Student: The target is a DUF6950 family protein from Alphaproteobacteria, with this sequence: MLSYGERVAIAQAAVNKYSGRPFEWGRADCVRLAAFVLREAGRPVSLTKAGAYSTATGALRALKRAGFSTLPEAVSAHGLVEIAPAAAWPGDLMLLPQEGEGTWGGALVVRLTNGRALGFIDGVGAILQPSALVTAWRLG
The binder is a 94-residue minibinder that starts as: SEEEKKTEELKKKVKKKLAKLKKIIEKIESDGDKKAAKYLKNPENFERFKKRLRSVVEDYAKLQGKKIDQELYEAYNNIKDKAMQLIDEVEEEQ

Folding the sequences together gives this model.
């Protein structure tokens, strides 16, 4: 089980890598962010089965190639326990609601200290204060 | 409305529980690392502290289907994170 200090360090590493970084399908997106955090926590994550993608449509096809219909499905398939957002700690993954009609199930973000989150906002990695949370997963 | 009254009552309940946890944490911190270890090393104190945290998490979770109150959300997570850090330190206690 990860210590509190290890969780904060993982969250900070994600901030260091992605805060201020322009969004790019298949290079810097919420899937890559989540995968980074999982790997920092010592979880094996392979994106080879999904293949390369460079567009929103391509990203959805990559998700289907990997065997999943939605992002939440993919997260749970990696063995993370789903938890109430109220229970999330730094480093845990959280799901923001999908804006409008979507096929993703929402946007993945990383819980930071004090309930803030790291995610992609308006095309760039940024720290945000969530206005709504759908679900969360315990990192470890 | 009735729904709004219930929500405000629940927020007040959460704020009270957070204030209690905050006071406990402040006493631990003001006494330094040696006192923090002593207080929470007492099994009765440790279990009560964990129960208090569990209780406020349960109550706050009931607000999640509603519009997030940003000030309360920030206070809740600040106190929860501090409480979890202290619990983690005791459980890692050599």
């Amino acid at each position: 089980m990860l210590s509190y200090g290890e969780r904060v360090a993982i969250a900070q590493a994600a901030v260091n890598k992605y805060s201020g970084r322009p969004f790019e399908w298949g290079r810097a997106d919420c899937v890559r962010l989540a995968a980074f955090v999982l790997r920092e926590a010592g979880r094996p994550v392979s994106l080879t089965k999904a293949g390369a993608y460079s567009t929103a449509t391509g990203a959805l096809r990559a998700l289907k190639r990997a065997g999943f219909s939605t992002l939440p499905e993919a997260v749970s398939a990696h063995g993370l326990v789903e938890i109430a957002p109220a229970a999330a700690w730094p480093g845990d993954l959280m799901l923001l609601p999908q804006e409008g009609e979507g096929t993703w199930g929402g946007a993945l973000v990383v819980r930071l200290t004090n309930g803030r989150a790291l995610g992609f906002i308006d095309g760039v990695g940024a720290i945000l204060q969530p206005s709504a949370l759908v679900t969360a997963w315990r990192l470890g | 409305s009735e729904e709004e009254k219930k929500t405000e009552e629940l927020k007040k309940k959460v704020k009270k529980k957070l204030a209690k946890l905050k006071k406990i944490i402040e006493k631990i911190e003001s006494d330094g690392d040696k006192k923090a270890a002593k207080y929470l090393k007492n099994p009765e104190n440790f279990e009560r502290f964990k129960k208090r945290l569990r209780s406020v998490v349960e109550d706050y979770a009931k607000l999640q289907g509603k519009k997030i109150d940003q000030e309360l959300y920030e206070a809740y997570n600040n106190i929860k994170d501090k409480a979890m850090q202290l619990i983690d330190e005791v459980e890692e206690e050599q």
What are we looking at, and which part of the target does the binder sit on?

Tutor: Nobody has made or tested any of these binders; the structures are computed, and so is every effect on binding. The modelled site has three parts. One is a nonpolar stretch of the target, P85 to P90, with Y4 and S3 beside it. Another is a strand region with R111, N114 and G115. The third is a loop, Q129 to L133. The binder meets them mainly with its fourth helix, residues 70 to 88, helped by Y60 on helix 3 and by Q64 and I68 in the loop between those helices. Each step tries a pair of swaps on the parent, the best design so far.

Student: The first step is I68T plus E92Y. I68 is in the loop, against target P130, S131 and A132, and E92 sits near the end of helix 4, just grazing S3. Does predicted binding rise?

Tutor: No, it is predicted to fall, and by a wide margin, so the parent stays. T68 keeps only a slight touch on S131, and Y92 finds no lasting partner. The binder also shifts in the model: Q70 loses its hydrogen bond to the backbone of P130, and Y73 loses L133. A likely reason is that threonine, smaller and more polar than isoleucine, covers this nonpolar loop less well, though the pair can't be split.

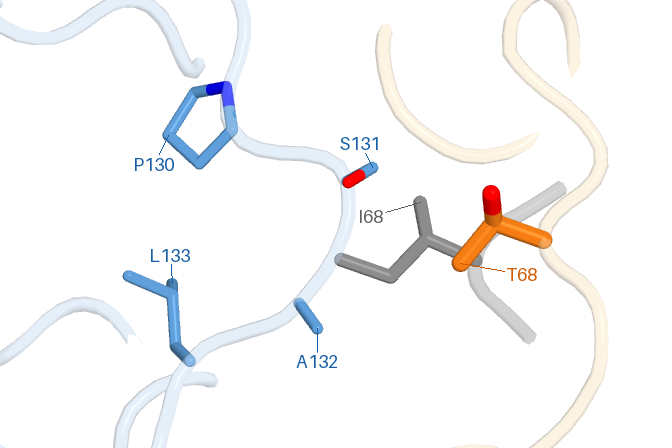
I68T beside target residues P130, S131, A132 and L133, with the old side chain in gray, the new one in orange and the target in blue. Dashes in these pictures mark polar contacts in a single prediction; some don't hold up in repeat predictions, and the text doesn't count them.

Student: Next, I68T again, now with Y73L on helix 4. Does that pair render the binder less effective at binding the target?

Tutor: Yes, much less effective, by prediction; the parent is unchanged. In the parent, Y73 lies against target G115, Q129, P130 and L133 and hydrogen-bonds to the backbone of G115. With both swaps, the model can't settle on how the two proteins fit together, so there are no new contacts to read. Leucine has no polar group to replace tyrosine's hydrogen bond, which may be part of the cost.

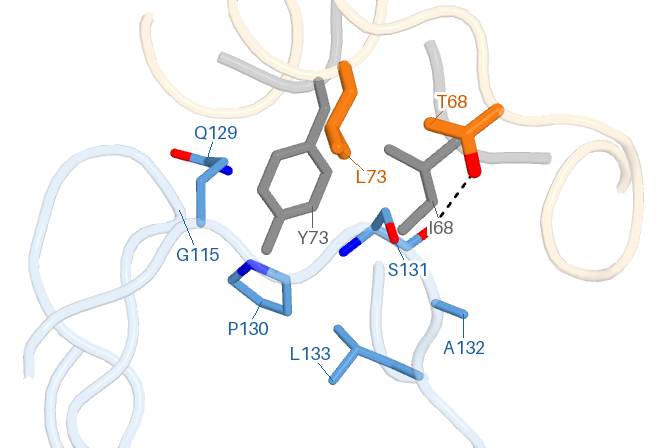
Y73L and I68T near target residues G115, Q129, P130, S131, A132 and L133.

Student: What about Q70K plus Y76W, both on helix 4? Is that bad news for binding?

Tutor: Yes, binding is predicted to suffer badly, and the parent holds its place. Before the swaps, Q70 hydrogen-bonds to the backbone of target P130, while Y76 rests on A86 and bonds to its backbone. Afterwards the placement is too uncertain to show what K70 or W76 does. Tryptophan is bulkier than tyrosine and may not fit the same space, but the lysine could equally be at fault.

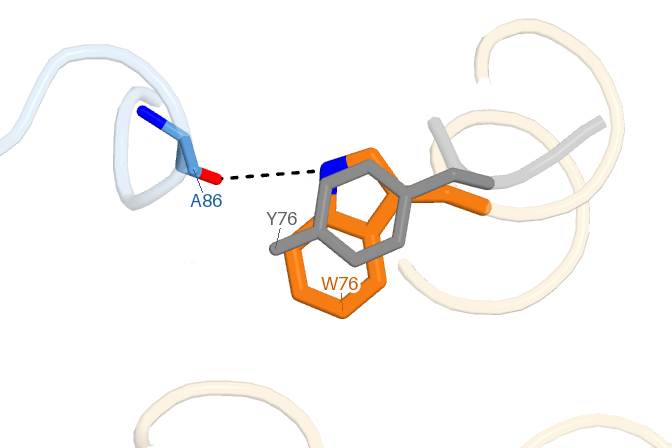
Y76W near target residue A86.

Student: Now Q64N plus N77Y. Q64 is in the loop against target P85, and N77 is on helix 4 by R111, N114 and G115. What does the pair do to the interaction?

Tutor: It is predicted to tighten it, a plain gain, so this design becomes the new parent. Y77 keeps the hydrogen bond to R111 and still lies against R111, N114 and G115. N64 trades its contact with P85 for a hydrogen bond to the backbone of L133. Some things are lost: I68 leaves S131 and A132, and Q70 drops its bond to P130. Tyrosine's larger aromatic surface probably helps at 77, though N64 may share the credit.

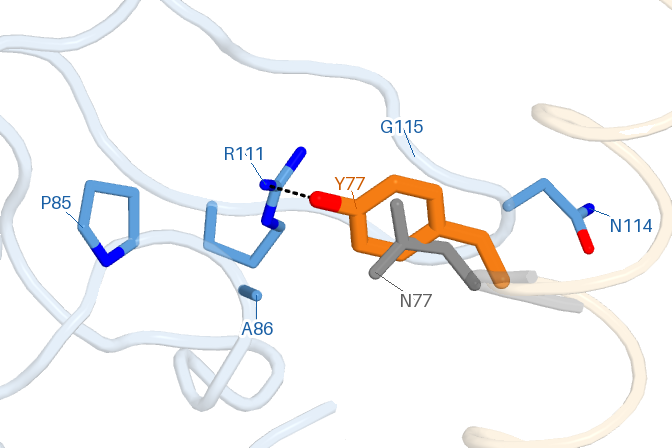
N77Y near target residues P85, A86, R111, N114 and G115.

Student: On that new parent, take K80R plus D88M. K80 hydrogen-bonds to the backbone of target A88, and D88 sits by S3 and Y4, bonded to the backbone of Y4. Does predicted binding rise?

Tutor: No, it is expected to stay flat, and the parent remains. R80 bonds to the backbones of both A86 and A88, but its positive charge sits close to that of R111. M88 gives up the hydrogen bond and S3, keeps Y4 and reaches W89. The gains and losses may simply cancel.

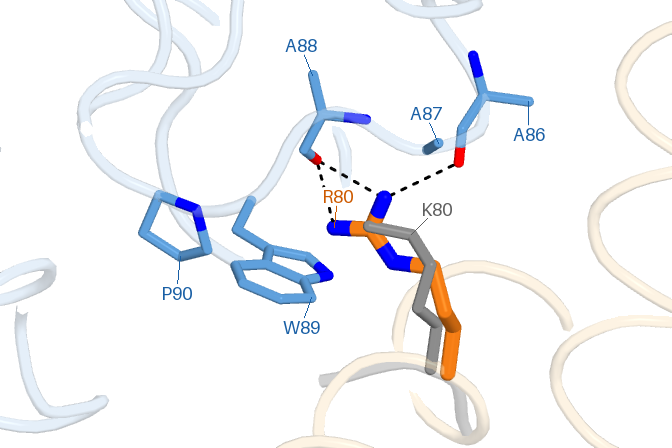
K80R near target residues A86, A87, A88, W89 and P90.

Student: Then Y76S plus Y77S, two neighboring tyrosines on helix 4. Do they render the binder less effective?

Tutor: Yes, far less effective in the predictions, so the parent stays. S76 has no lasting contact, where Y76 held A86 and its backbone. S77 keeps only N114, losing R111 and G115. I68 does regain P130, S131 and A132, but that evidently doesn't make up for it. Serine is probably too small to replace the surface of either tyrosine.

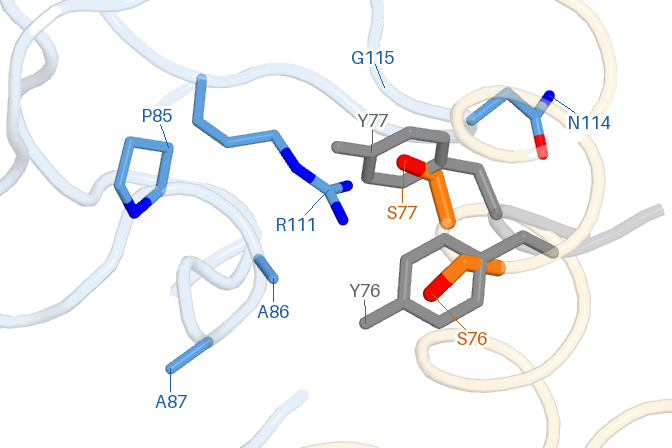
Y77S and Y76S near target residues P85, A86, A87, R111, N114 and G115.

Student: Y77W plus E92D keeps an aromatic ring at 77 and an acid at 92. Is it bad news for binding?

Tutor: It's neutral news: predicted binding hardly moves, and the parent is kept. W77 loses the hydrogen bond to R111 but still lies against R111, N114 and G115, and it adds A86. D92 loses the faint touch on S3. A broad aromatic surface seems to suit this spot even without that bond.

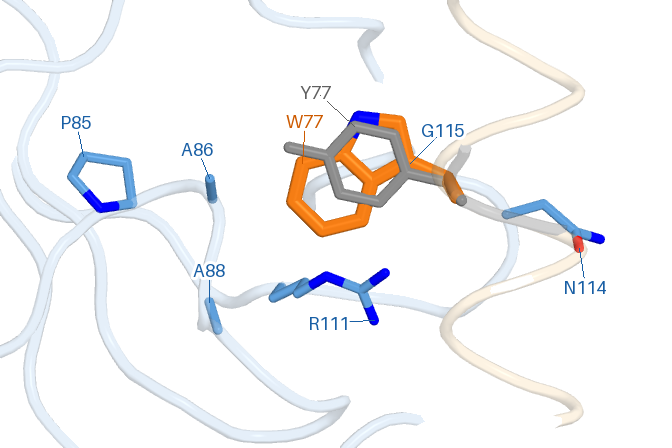
Y77W near target residues P85, A86, A88, R111, N114 and G115.

Student: And Y77K plus D88H? What does that do to the interaction?

Tutor: It is predicted to loosen it severely, leaving the parent in place. The computed complex loses its definite arrangement, so only the old contacts can be discussed: Y77 with R111, N114 and G115, and D88 with S3 and Y4. K77 would bring a positive charge toward the positive R111 and give up the aromatic ring, a plausible reason for harm. H88 may contribute too.

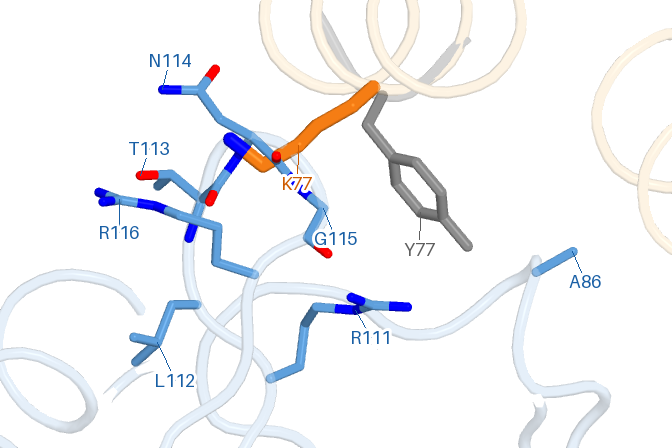
Y77K, laid onto the earlier design's pose, near target residues A86, R111, L112, T113, N114, G115 and R116.

Student: Next is K80E plus M84A. M84 is one turn further along helix 4, against target Y4 and W89. Does predicted binding rise?

Tutor: No, it is predicted to drop sharply, and the parent doesn't change. The model gives no dependable position for either new side chain. What was at stake is K80's bond to the backbone of A88 and M84's cover over Y4 and W89. Alanine is much smaller than methionine, so it probably leaves those two rings less covered. E80's share is unknown.

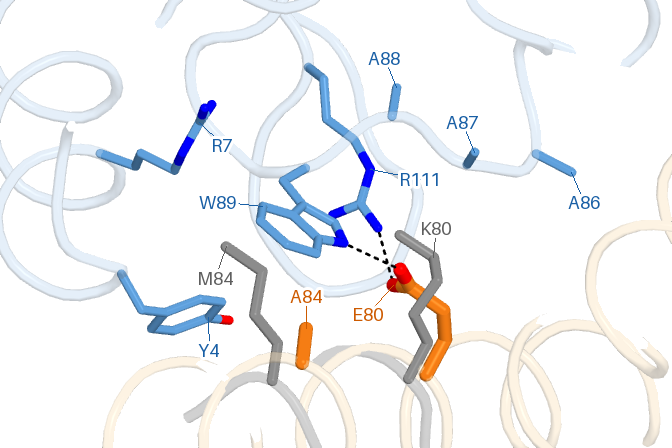
K80E and M84A near target residues Y4, R7, A86, A87, A88, W89 and R111.

Student: Q70A plus M84L, then. In this parent, Q70 hydrogen-bonds to target Q129. Is the binder rendered less effective?

Tutor: Yes, less effective by prediction, a plain loss, and the parent stands. A70 has no lasting contact, so the bond to Q129 is gone. L84 still touches Y4 and W89, just as M84 does. The missing polar contact is the visible difference, and alanine can't supply one, but a poorer fit by L84 isn't excluded.

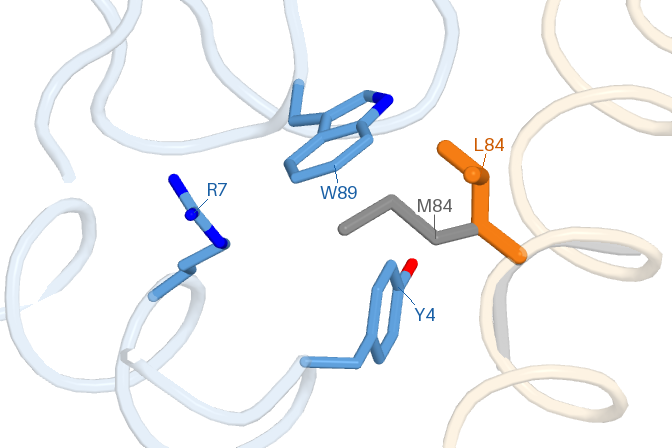
M84L near target residues Y4, R7 and W89.

Student: Y77R plus M84A: is that bad news?

Tutor: Yes, predicted binding suffers heavily, and the parent carries on. Again the model doesn't commit to one arrangement. Like lysine, R77 would replace an aromatic ring with a positive charge near R111, which should repel it. A84 would also shrink the cover over Y4 and W89, so the blame can't be divided.

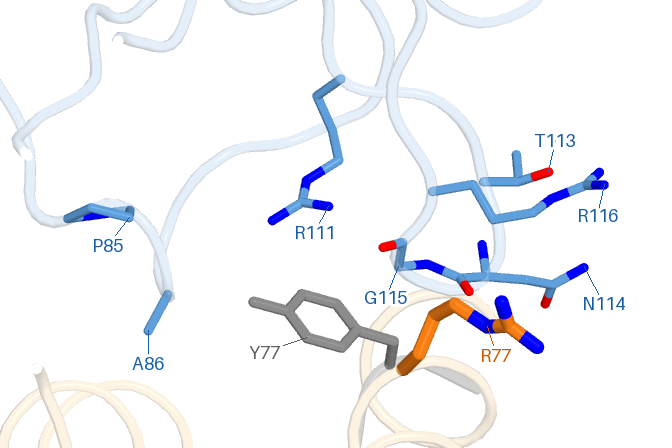
Y77R, laid onto the earlier design's pose, near target residues P85, A86, R111, T113, N114, G115 and R116.

Student: Then a negative charge at 77 might attract R111. What does Y60W plus Y77E do to the interaction?

Tutor: It is predicted to loosen it greatly, so the parent is retained. No trustworthy arrangement emerges, and whether E77 ever pairs with R111 can't be seen. If E77 is to blame, opposite charge alone doesn't make up for the lost aromatic surface. Y60 only grazes A86 in the parent, but W60 is larger and could also disturb the fit.

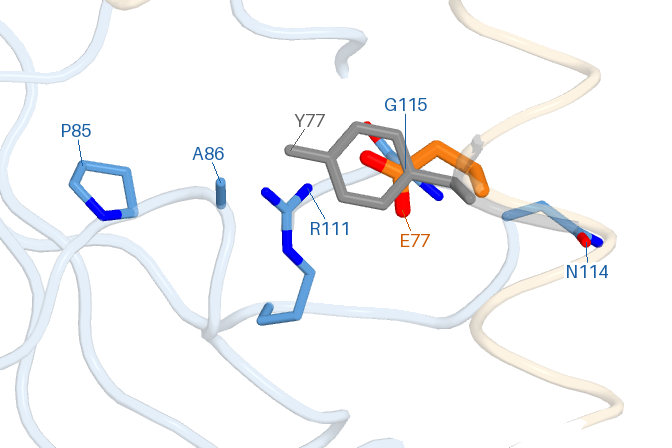
Y77E, laid onto the earlier design's pose, near target residues P85, A86, R111, N114 and G115.

Student: Now K80F plus M84I, two nonpolar side chains facing the P85 to P90 stretch. Does predicted binding rise?

Tutor: Yes, it is predicted to rise, a plain gain, and this becomes the new parent. F80 gives up K80's bond to the backbone of A88 and lies against A87 and W89 instead. I84 keeps Y4 and W89. Nearby, V57 gains A86, N64 regains P85 and I68 regains P130, while Y77 loses its bond to R111. Phenylalanine's nonpolar ring probably suits A87 and W89, though I84 may also help.

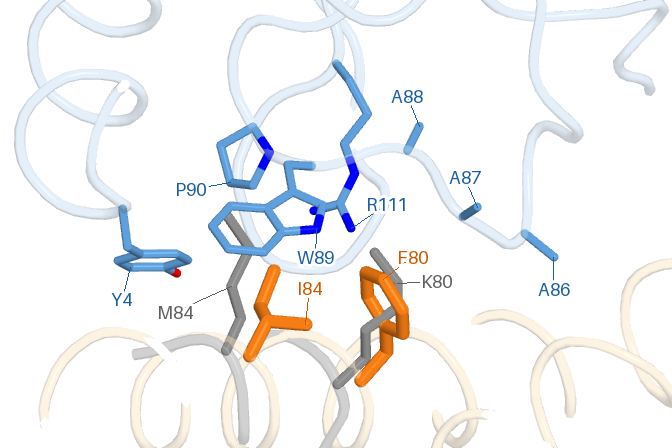
K80F and M84I near target residues Y4, A86, A87, A88, W89, P90 and R111.

Student: On this parent, E44K plus I84L. Residue 44 is on helix 3, away from the target. Do they render the binder less effective?

Tutor: Yes, less effective, a plain predicted loss, and the parent stays. Neither E44 nor K44 has a lasting target contact, and L84 touches the same Y4 and W89 as I84. The contacts therefore don't explain the drop. Leucine is the same size as isoleucine but differently shaped, so a subtler misfit is possible.

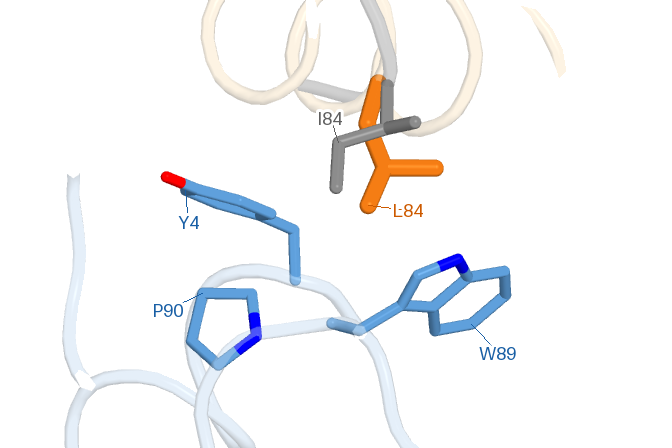
I84L near target residues Y4, W89 and P90.

Student: Y73F plus F80Q removes one hydroxyl and one aromatic ring. Is it bad news for binding?

Tutor: No, it's neutral: binding is expected to hold about level, and the parent is unchanged. F73 loses the bond to G115's backbone and the contacts with P130 and L133, but keeps G115 and Q129. Q80 leaves A87 and W89, yet hydrogen-bonds to R111 and to the backbones of A86 and A88. Those new polar contacts may offset what is lost.

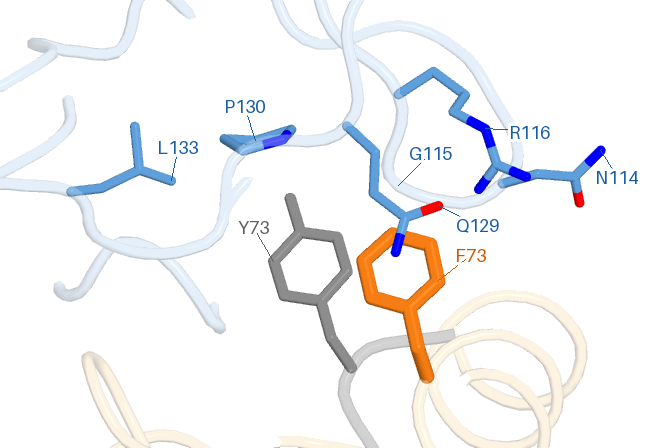
Y73F near target residues N114, G115, R116, Q129, P130 and L133.

Student: What does A61S plus I84L do to the interaction? A61 is on helix 3, lightly touching target A84 and A86.

Tutor: It is predicted to loosen it, again plainly, and the parent remains. S61 keeps the same light touches, and L84 keeps Y4 and W89. Around them, Y60 loses A86, N64 swaps P85 for the backbone of L133, and I68 loses P130. Those losses might matter, but L84 is again present in a weaker pair.

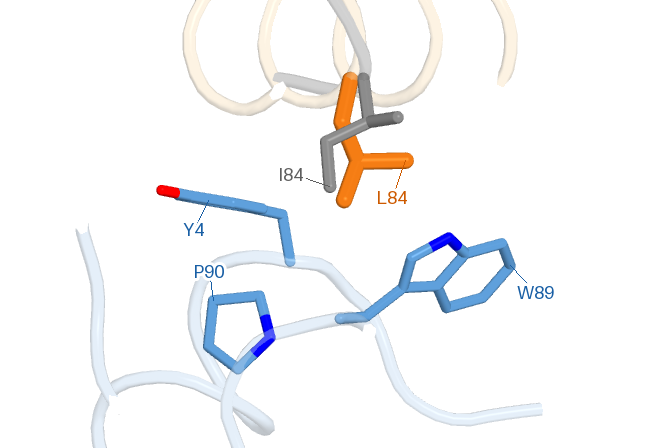
I84L, from the step with A61S, near target residues Y4, W89 and P90.

Student: F80Y plus D81Y puts two tyrosines side by side. D81 forms a salt bridge with target R111 and bonds to the backbone of N114. Does predicted binding rise?

Tutor: No, it is predicted to fall a long way, and the parent is kept. The modelled complex is no longer well defined. Y81 has no negative charge to pair with R111, which is a likely cost. Y80 stays aromatic, but its own effect can't be separated.

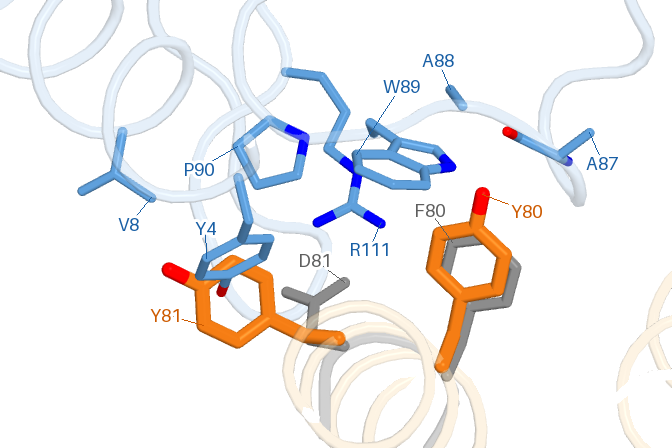
F80Y and D81Y, laid onto the earlier design's pose, near target residues Y4, V8, A87, A88, W89, P90 and R111.

Student: A37L plus E92Q: residue 37 is on helix 2, off the interface. Is the binder less effective?

Tutor: No, it is predicted to be equally effective, so the parent stays. L37 touches nothing on the target, and Q92 grazes S3 as E92 did. Y60, N64 and I68 show the same losses as with A61S plus I84L, yet binding holds here, so those losses alone probably don't explain that earlier drop.

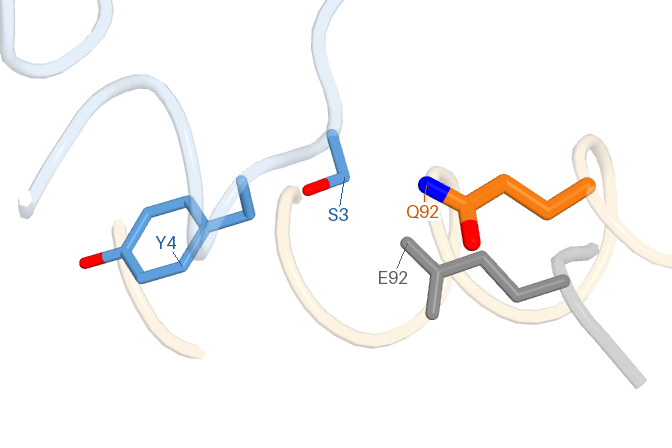
E92Q near target residues S3 and Y4.

Student: And E74D plus Q85K, both on helix 4? E74 hydrogen-bonds to target Q129, and Q85 lies against Y4. Bad news?

Tutor: Neutral news: no real change is predicted, and the parent holds. D74 gives up Q129 and forms a salt bridge with target R116, while K85 still covers Y4. One polar partner seems to replace another.

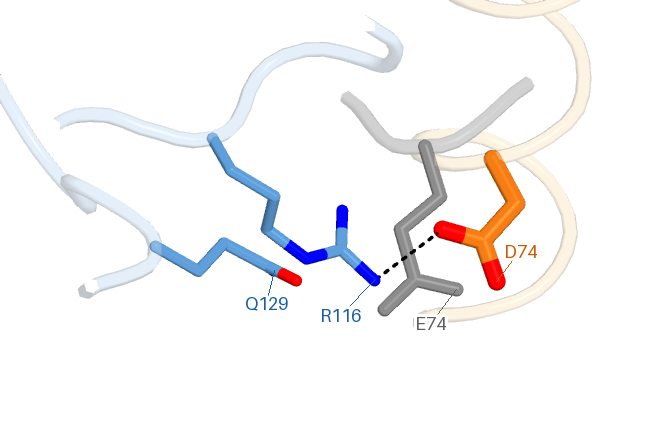
E74D near target residues R116 and Q129.

Student: So which design comes out best overall?

Tutor: The parent set by K80F plus M84I. It carries Q64N, N77Y, K80F and M84I, and is predicted to bind better than the start. Its sequence is: SEEEKKTEELKKKVKKKLAKLKKIIEKIESDGDKKAAKYLKNPENFERFKKRLRSVVEDYAKLNGKKIDQELYEAYYNIFDKAIQLIDEVEEEQ

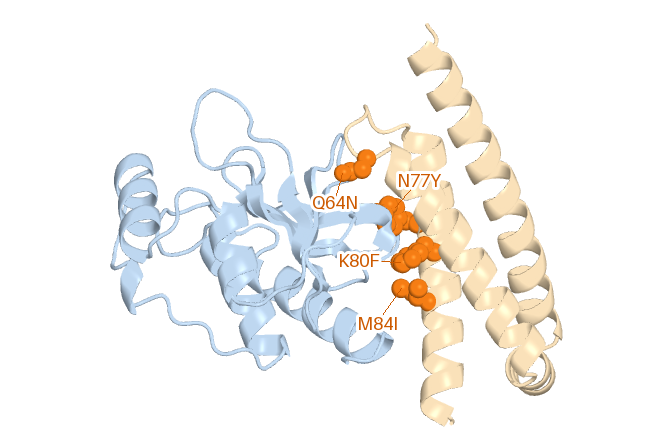
The whole final complex, with the target in pale blue, the binder in pale orange, and the side chains that differ from the start as orange spheres.

Student: What does this target want from a binder, then?

Tutor: The predictions favor a fourth helix that alternates nonpolar cover with a few well-placed polar groups. At 77, they favor a broad aromatic: tyrosine or tryptophan. Serine, lysine, arginine and glutamate all appear in pairs that fail badly there. At 84, keep a mid-sized nonpolar side chain over Y4 and W89. Isoleucine is in the best design, leucine is in three weaker pairs, and alanine is in two very poor ones.

Position 80 is more forgiving. Phenylalanine against A87 and W89 is in the best design, and arginine or glutamine hold level in their pairs by bonding to the target's backbone. Keep D81 for its salt bridge with R111, and tyrosine at 76 for A86. At 73, an aromatic ring looks safer than leucine. In the loop, isoleucine at 68 suits P130 to A132 better than threonine appears to. Q70's polar contact also looks worth keeping.

Avoid adding positive charge at 77, near R111, or shrinking side chains that cover the target's nonpolar surface. Small changes at the edge, such as E92D or E92Q, seem to matter little. Since every step changed two residues, treat each of these as a lead to test singly.